The starting design is a 91-residue helical minibinder set against a DUF5655 domain-containing protein from unclassified Euryarchaeota. All structures and binding effects here are computed, and none comes from an experiment.

Target sequence: MTAWKRAGREPRQLINEWLASLQRVAAERGDHVVMRVNRNWIAFRSENQRRAFAEIRPTRYRVEVFILPERRSLSDPAGIARPSPRTQGWNWFRTKFHVVGNGHGKAALSLIRQSYTSPSVRTSRSRMRTKGRQSRLETAVSRDGGIVDEDDK

Starting binder: MSEEEYKEAFLEYLDEFLEKFAKRKGLSDETKRKLRAITFKQFLARISGNYDVEFSPEEEKLMEIFEADPEFMEEMQDFFEDFNEEFAEEE

The two are predicted to dock like this:
């Protein structure tokens, strides 16, 4: 059973409306946004960016959404965004929110759209930190089968 | 496919990814095993929707290190997207 089959009628309508809006935005940028249905969630994916920018977990009445940007970088006048749990992937999607019924459907779309237009997290982090972190990573982990974990108290 | 088979498939794909990544980066078998455990815990949290998961202090150290590595983060994202596409189900 897929995530789409678990969705109730109102969540399905909302997700379809979000997708249609994002596809119009993407077309203006020469891009395609597609919906990928997985076993436990739905992804909105940009073909040009080669990334999912939203993960959506519908239930019968409610839609939980995870998006890329940190909450503090978002415009959220409705105040629905929250930090994602650290356990949500490798801290990949930084913000979450939920929608029950049609209450905050437009606010949710605005947040998802901000994720779609955000700079790539990979690009931003890679440019700013590659030399220092990569060197430290290779020293700390790649040359030692767990060395430094011991005796540094 | 059953949920158990889905989890086993994830681990098989993850093992292949981690083997290649660890060999290229010179990571120890111990570090590889810890990355595997961390990633699988996160996967289980995602598929259940229950994010109340505990990590050991050692796992948290590795999470901080690898979350700060842009190459790892990019390749891990590609891995997840590849896995998700392979096991995506169209209606």
């Amino acid at each position: 059973m897929t995530a789409w089959k678990r969705a109730g009628r109102e969540p399905r309508q909302l997700i379809n409306e979000w997708l249609a809006s994002l596809q119009r935005v993407a077309a203006e940028r020469g891009d395609h946004v597609v919906m990928r249905v997985n076993r436990n969630w739905i992804a909105f994916r940009s073909e040009n960016q080669r990334r999912a920018f939203a993960e959506i977990r519908p239930t019968r009445y409610r839609v939980e959404v995870f998006i890329l940007p940190e909450r503090r970088s978002l415009s959220d006048p409705a105040g629905i965004a929250r930090p994602s749990p650290r356990t949500q992937g490798w801290n990949w999607f930084r913000t979450k929110f939920h929608v029950v019924g049609n209450g905050h459907g437009k606010a949710a779309l605005s947040l998802i759209r901000q994720s779609y237009t955000s700079p790539s997290v990979r690009t931003s982090r890679s440019r700013m930190r590659t030399k220092g972190r990569q060197s430290r990573l290779e020293t700390a982990v790649s040359r030692d089968g767990g060395i430094v974990d011991e005796d540094d108290k | 496919m059953s949920e158990e088979e889905y989890k086993e498939a994830f681990l098989e794909y993850l093992d292949e990814f981690l083997e290649k990544f660890a060999k290229r980066k010179g990571l120890s078998d111990e570090t590889k095993r810890k990355l595997r455990a961390i990633t699988f815990k996160q996967f289980l949290a995602r598929i259940s929707g229950n994010y109340d998961v505990e990590f050991s202090p050692e796992e948290e150290k590795l999470m901080e290190i690898f979350e700060a590595d842009p190459e790892f983060m990019e390749e891990m994202q590609d891995f997840f997207e590849d896995f998700n596409e392979e096991f995506a189900e169209e209606e």

The binder's helices 2, 3 and 4 gather around W90, on a target loop. Binder R46 forms a salt bridge with target E55, while binder Y51 lies against target F66, P85, T87 and Q88. Acidic residues along helix 4 face the target's R36, R45 and R122. Every swap below is in the binder and is judged against the template, meaning the best design so far.

Trial 1 makes F72Y and E74K, and computed binding goes down. Both sit in helix 4, where F72 packed against target W90 and E74 against target R122. Neither replacement keeps a steady contact. A hydroxyl may be unwelcome beside the tryptophan, and lysine may be repelled by the arginine, but the two effects can't be separated.

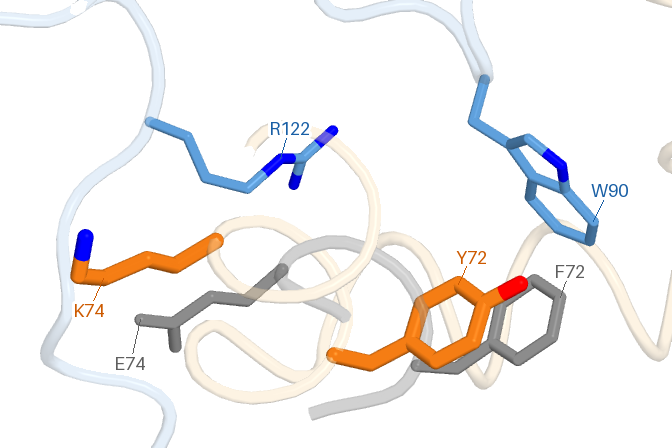
E74K and F72Y near target W90 and R122, with old side chains in gray, new ones in orange and target residues in blue. Dashes in these pictures mark polar contacts in a single prediction; the text counts only contacts that most of the models share.

Trial 2 is A45V, in helix 2, and predicted binding is essentially unchanged. Alanine only grazed target T87, whereas valine packs against it. The extra bulk seems tolerated without paying off, so the starting design remains the template.

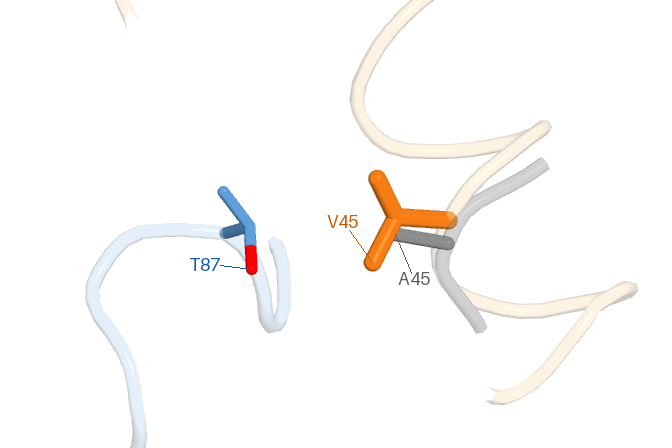
A45V beside target T87.

Trial 3 combines Q77F and N84A in helix 4, and the predicted effect is positive. Q77 touched target W92 and hydrogen-bonded to R122. Phenylalanine gives up that bond and packs against target R51, W92 and F93, plausibly a better match for an aromatic patch. Alanine at 84 only brushes target N38 and W41, where asparagine packed on W41. Neither swap is tested alone, and both enter the template.

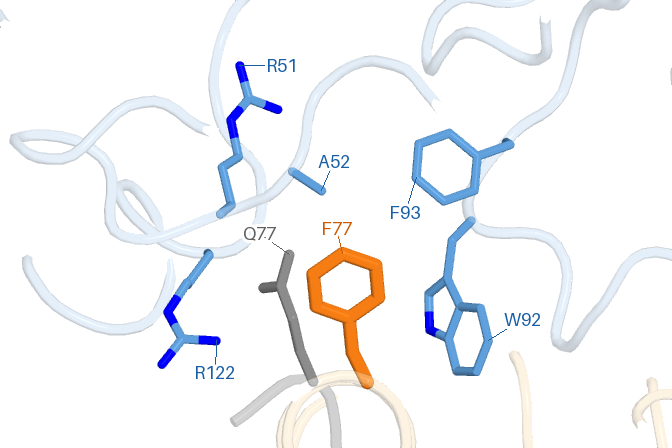
Q77F with target R51, W92, F93 and R122.

With S2T and M76R, trial 4 is expected to be a weaker binder. Position 2 hardly reaches target R39 in either form. M76, in helix 4, lay against target W90 and W92, and arginine trades that packing for a hydrogen bond to the backbone of target G89. Binder L35, I38 and T39 also lose W90, which suggests that the charge disturbs the greasy pocket around it.

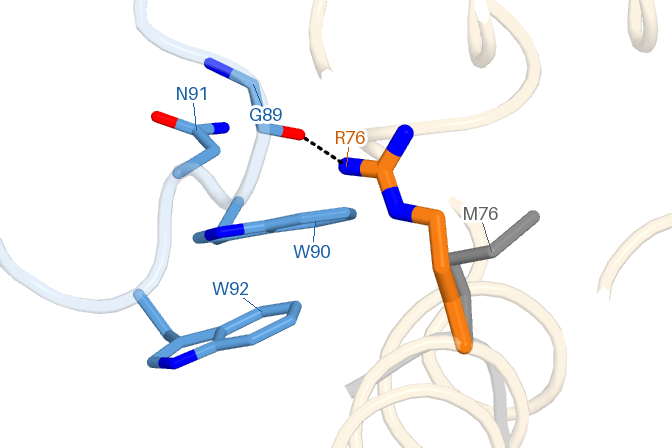
M76R near target G89, W90 and W92, with the old binder laid onto the new pose.

Trial 5 is T39S, in helix 2, and the design is less likely to bind, by the model. Serine keeps threonine's hydrogen bond to target W90, so that contact doesn't explain the drop. The binder shifts, with its R46 leaving target Q88 and its Y51 losing packing on T87. Perhaps threonine's methyl group helps hold the arrangement.

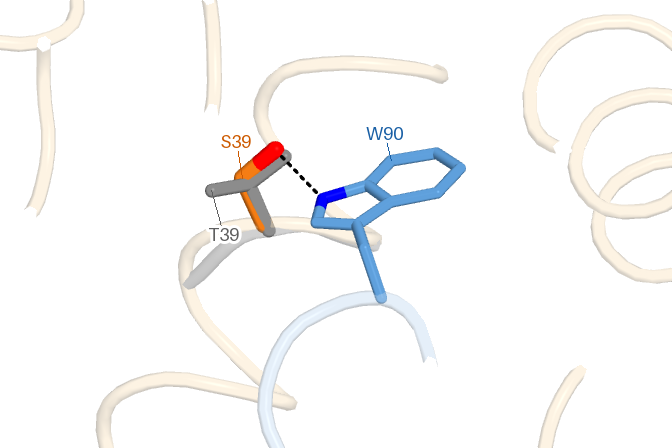
T39S beside target W90, with the old binder overlaid on the new pose.

Trial 6 pairs F55Y with P70Y, and the predicted effect is negative. F55, in the loop after helix 2, packed on target R86 and T87, and tyrosine keeps only T87. Position 70, in helix 4, goes from no steady contact to skimming target R125 and M128. The new ring there appears to buy little, though either swap could be the cost.

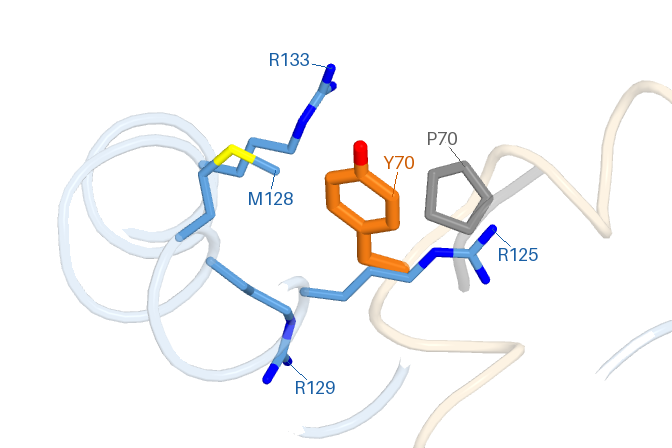
P70Y with target R125 and M128.

In trial 7, E81D, computed binding falls. Aspartate preserves this helix 4 position's salt bridge with target R45 but loses the hydrogen bond to the backbone of target A52. The charge is identical, so the shorter reach is a likely cause, and aspartate is also a poorer helix former.

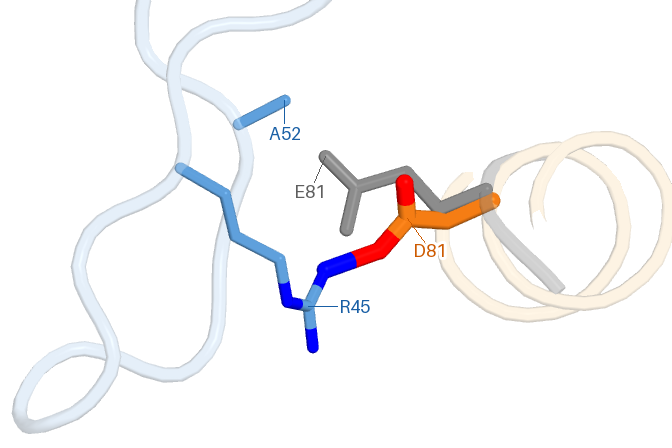
E81D with target R45 and A52, the old binder laid onto the new pose.

Trial 8 brings F55R and F80P, and is expected to be a much weaker binder. Like tyrosine, arginine at 55 keeps target T87 and loses R86, whose charge it shares. F80 packed on target W92, and proline makes no steady contact. Proline also lacks the backbone NH a helix relies on, so it may distort helix 4.

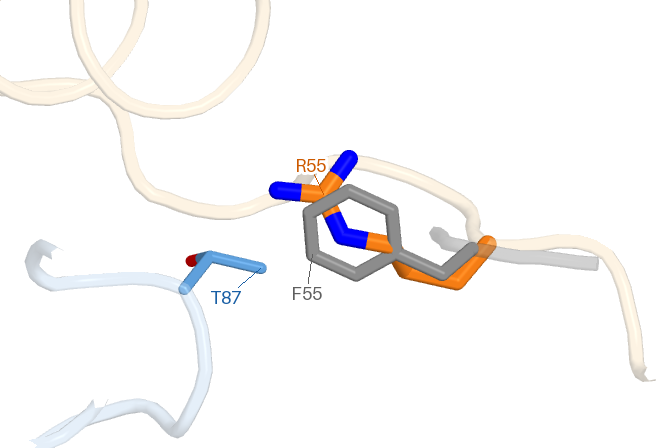
F55R beside target T87, with the old binder superimposed on the new pose.

Trial 9 is I38D alone, and computed binding drops sharply. I38 packed against target W90 from helix 2, while aspartate has no steady partner. The likely lesson is that this wall of the pocket needs a hydrophobic side chain, since a carboxylate is costly to bury.

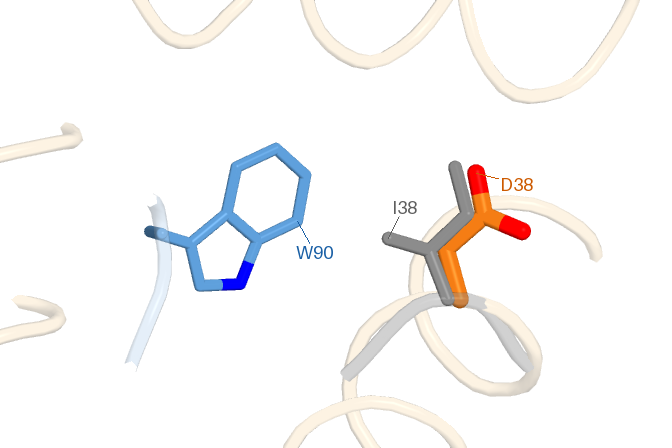
I38D near target W90, with the old binder laid onto the new pose.

Trial 10, Y51F with F72V, is far less likely to bind, by the model. Phenylalanine at loop position 51 keeps target Q88 and picks up R57, but loses F66, P85 and T87, including the backbone hydrogen bond to T87. Valine at 72 loses target W90, as tyrosine did, hinting that phenylalanine fits there particularly well. How the loss divides between the swaps is unknown.

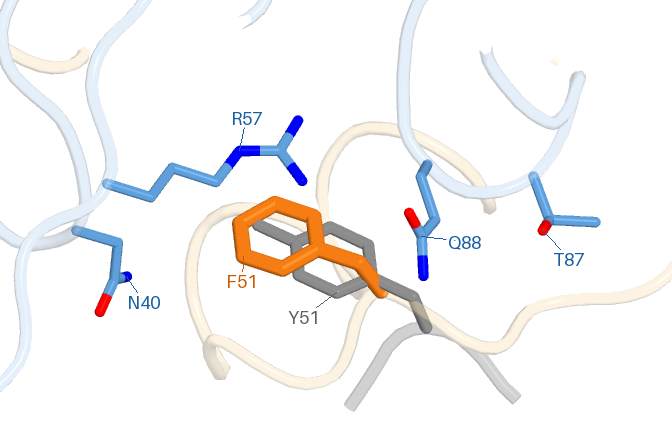
Y51F with target R57, T87 and Q88, the old binder overlaid on the new pose.

Trial 11 makes Q42I, E67D, M73K and E85F, and computed binding goes up. In helix 2, isoleucine drops Q42's hydrogen bonds to target G89 and W90 but still packs on both. In helix 3, D67 hydrogen-bonds to target N91, giving up E67's salt bridge with R86, which binder E60 now engages.

In helix 4, M73 packed on target W90, and lysine instead hydrogen-bonds to the backbone of W90 and N91 while packing on W92. F85 exchanges a salt bridge with target R36 for packing across R36, V37, N38 and A43. No one swap can claim the gain, and all four join the template.

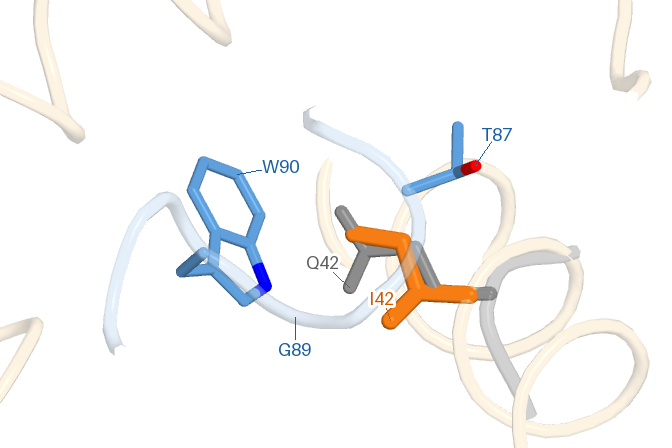
Q42I with target T87, G89 and W90, the old binder laid onto the new pose.

Trial 12 is M63K, in helix 3, and the predicted effect is positive. Lysine retains methionine's packing on target R86 and W90 and adds hydrogen bonds to the backbone of R86 and G89. Its amine probably suits the loop's carbonyl oxygens well enough to outweigh the nearby positive charge of R86. K63 is carried forward.

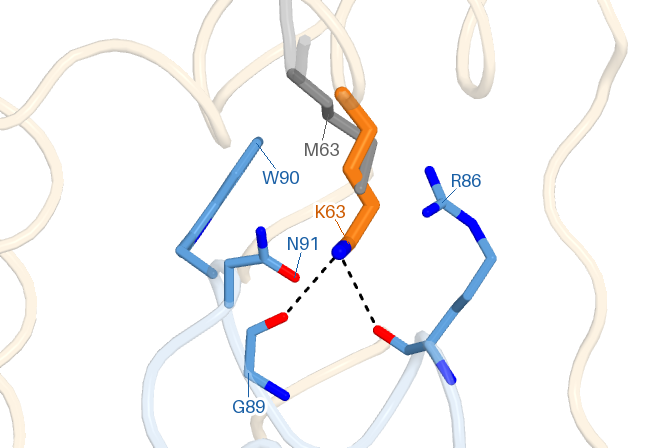
M63K with target R86, G89 and W90.

Trial 13 combines R46E, E71D, E81L and F85K, and the predicted effect is strongly negative. Reversing the charge at 46, in helix 2, gains a salt bridge with target R57, but puts an acid beside former partner E55 and loses packing on W92. In helix 4, L81 touches target A52 but cannot pair with R45, K85 keeps only R36, and D71 newly touches R143. The broken original charge pairs are plausible culprits, though neither is isolated.

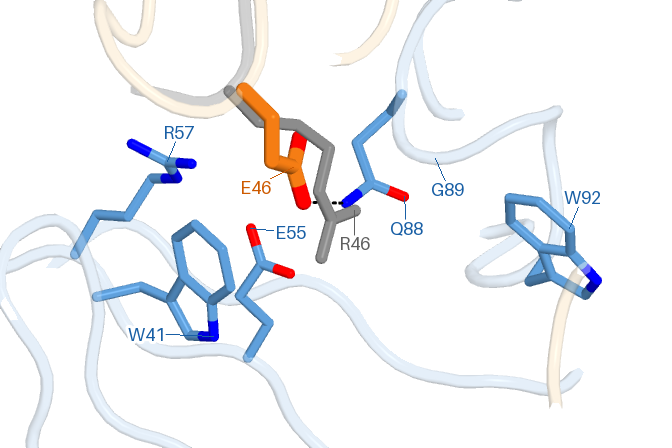
R46E with target W41, E55, R57 and W92.

For trial 14, E74D and F85N, computed binding holds about level. D74 still touches target R122 and adds a salt bridge with R51, while N85 gives up phenylalanine's broad packing and scarcely reaches target R36. Either the changes offset each other or neither matters much. The template keeps E74 and F85.

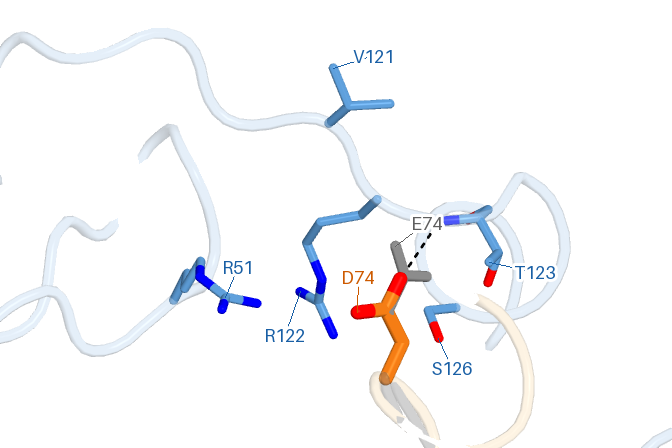
E74D with target R51 and R122, the old binder overlaid on the new pose.

Trial 15 makes E60I and E81P, and the design is much less likely to bind, by the model. The glutamates, in helices 3 and 4, formed salt bridges with target R86 and R45 respectively. No reliable pose emerges, so the new contacts can't be read. Removing both charges and putting proline in a helix could each contribute.

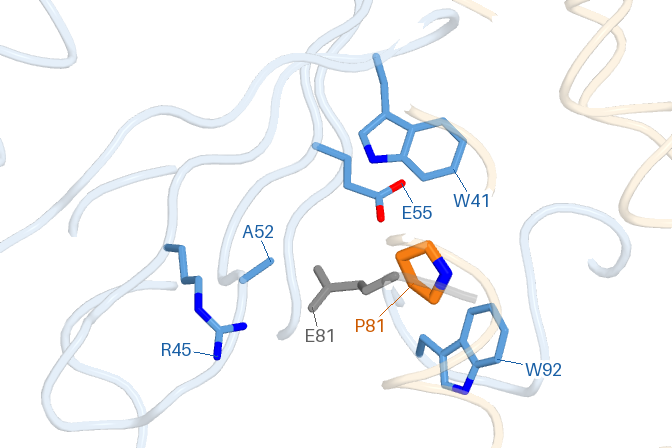
E81P near target R45 and A52, with the variant laid onto the earlier design's pose.

The best design overall comes from trial 12 and carries Q42I, M63K, E67D, M73K, Q77F, N84A and E85F. It is expected to be a far stronger binder than the start, and its interface is modelled with confidence.

Final binder: MSEEEYKEAFLEYLDEFLEKFAKRKGLSDETKRKLRAITFKIFLARISGNYDVEFSPEEEKLKEIFDADPEFKEEMFDFFEDFAFEFAEEE

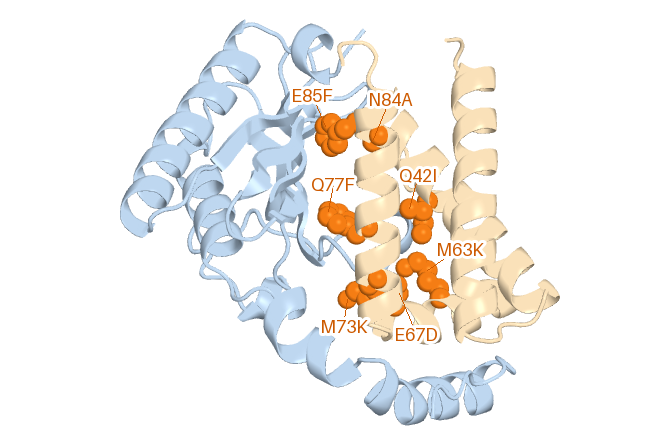
The whole final complex, with the target pale blue, the binder pale orange and side chains that differ from the start as orange spheres.

The predictions favor a binder that encloses target W90 with hydrophobic side chains at 35, 38, 42, 66, 72 and 76, plus threonine at 39. They favor lysines at 63 and 73 reaching that loop's backbone, phenylalanines at 77 and 80 against target W92, and Y51 and F55 along target P85 to Q88. The preferred charge pairs are binder R46 with target E55, binder E60 and D67 with target R86, and a full-length glutamate at 81 with target R45. Many of these preferences rest on combined swaps or contacts alone, and positions 45 and 85 look more forgiving. The predictions argue against charges at 38 or 76, reversed charges at 46 or 74, shortening 39 or 81, and proline at 80 or 81 in helix 4.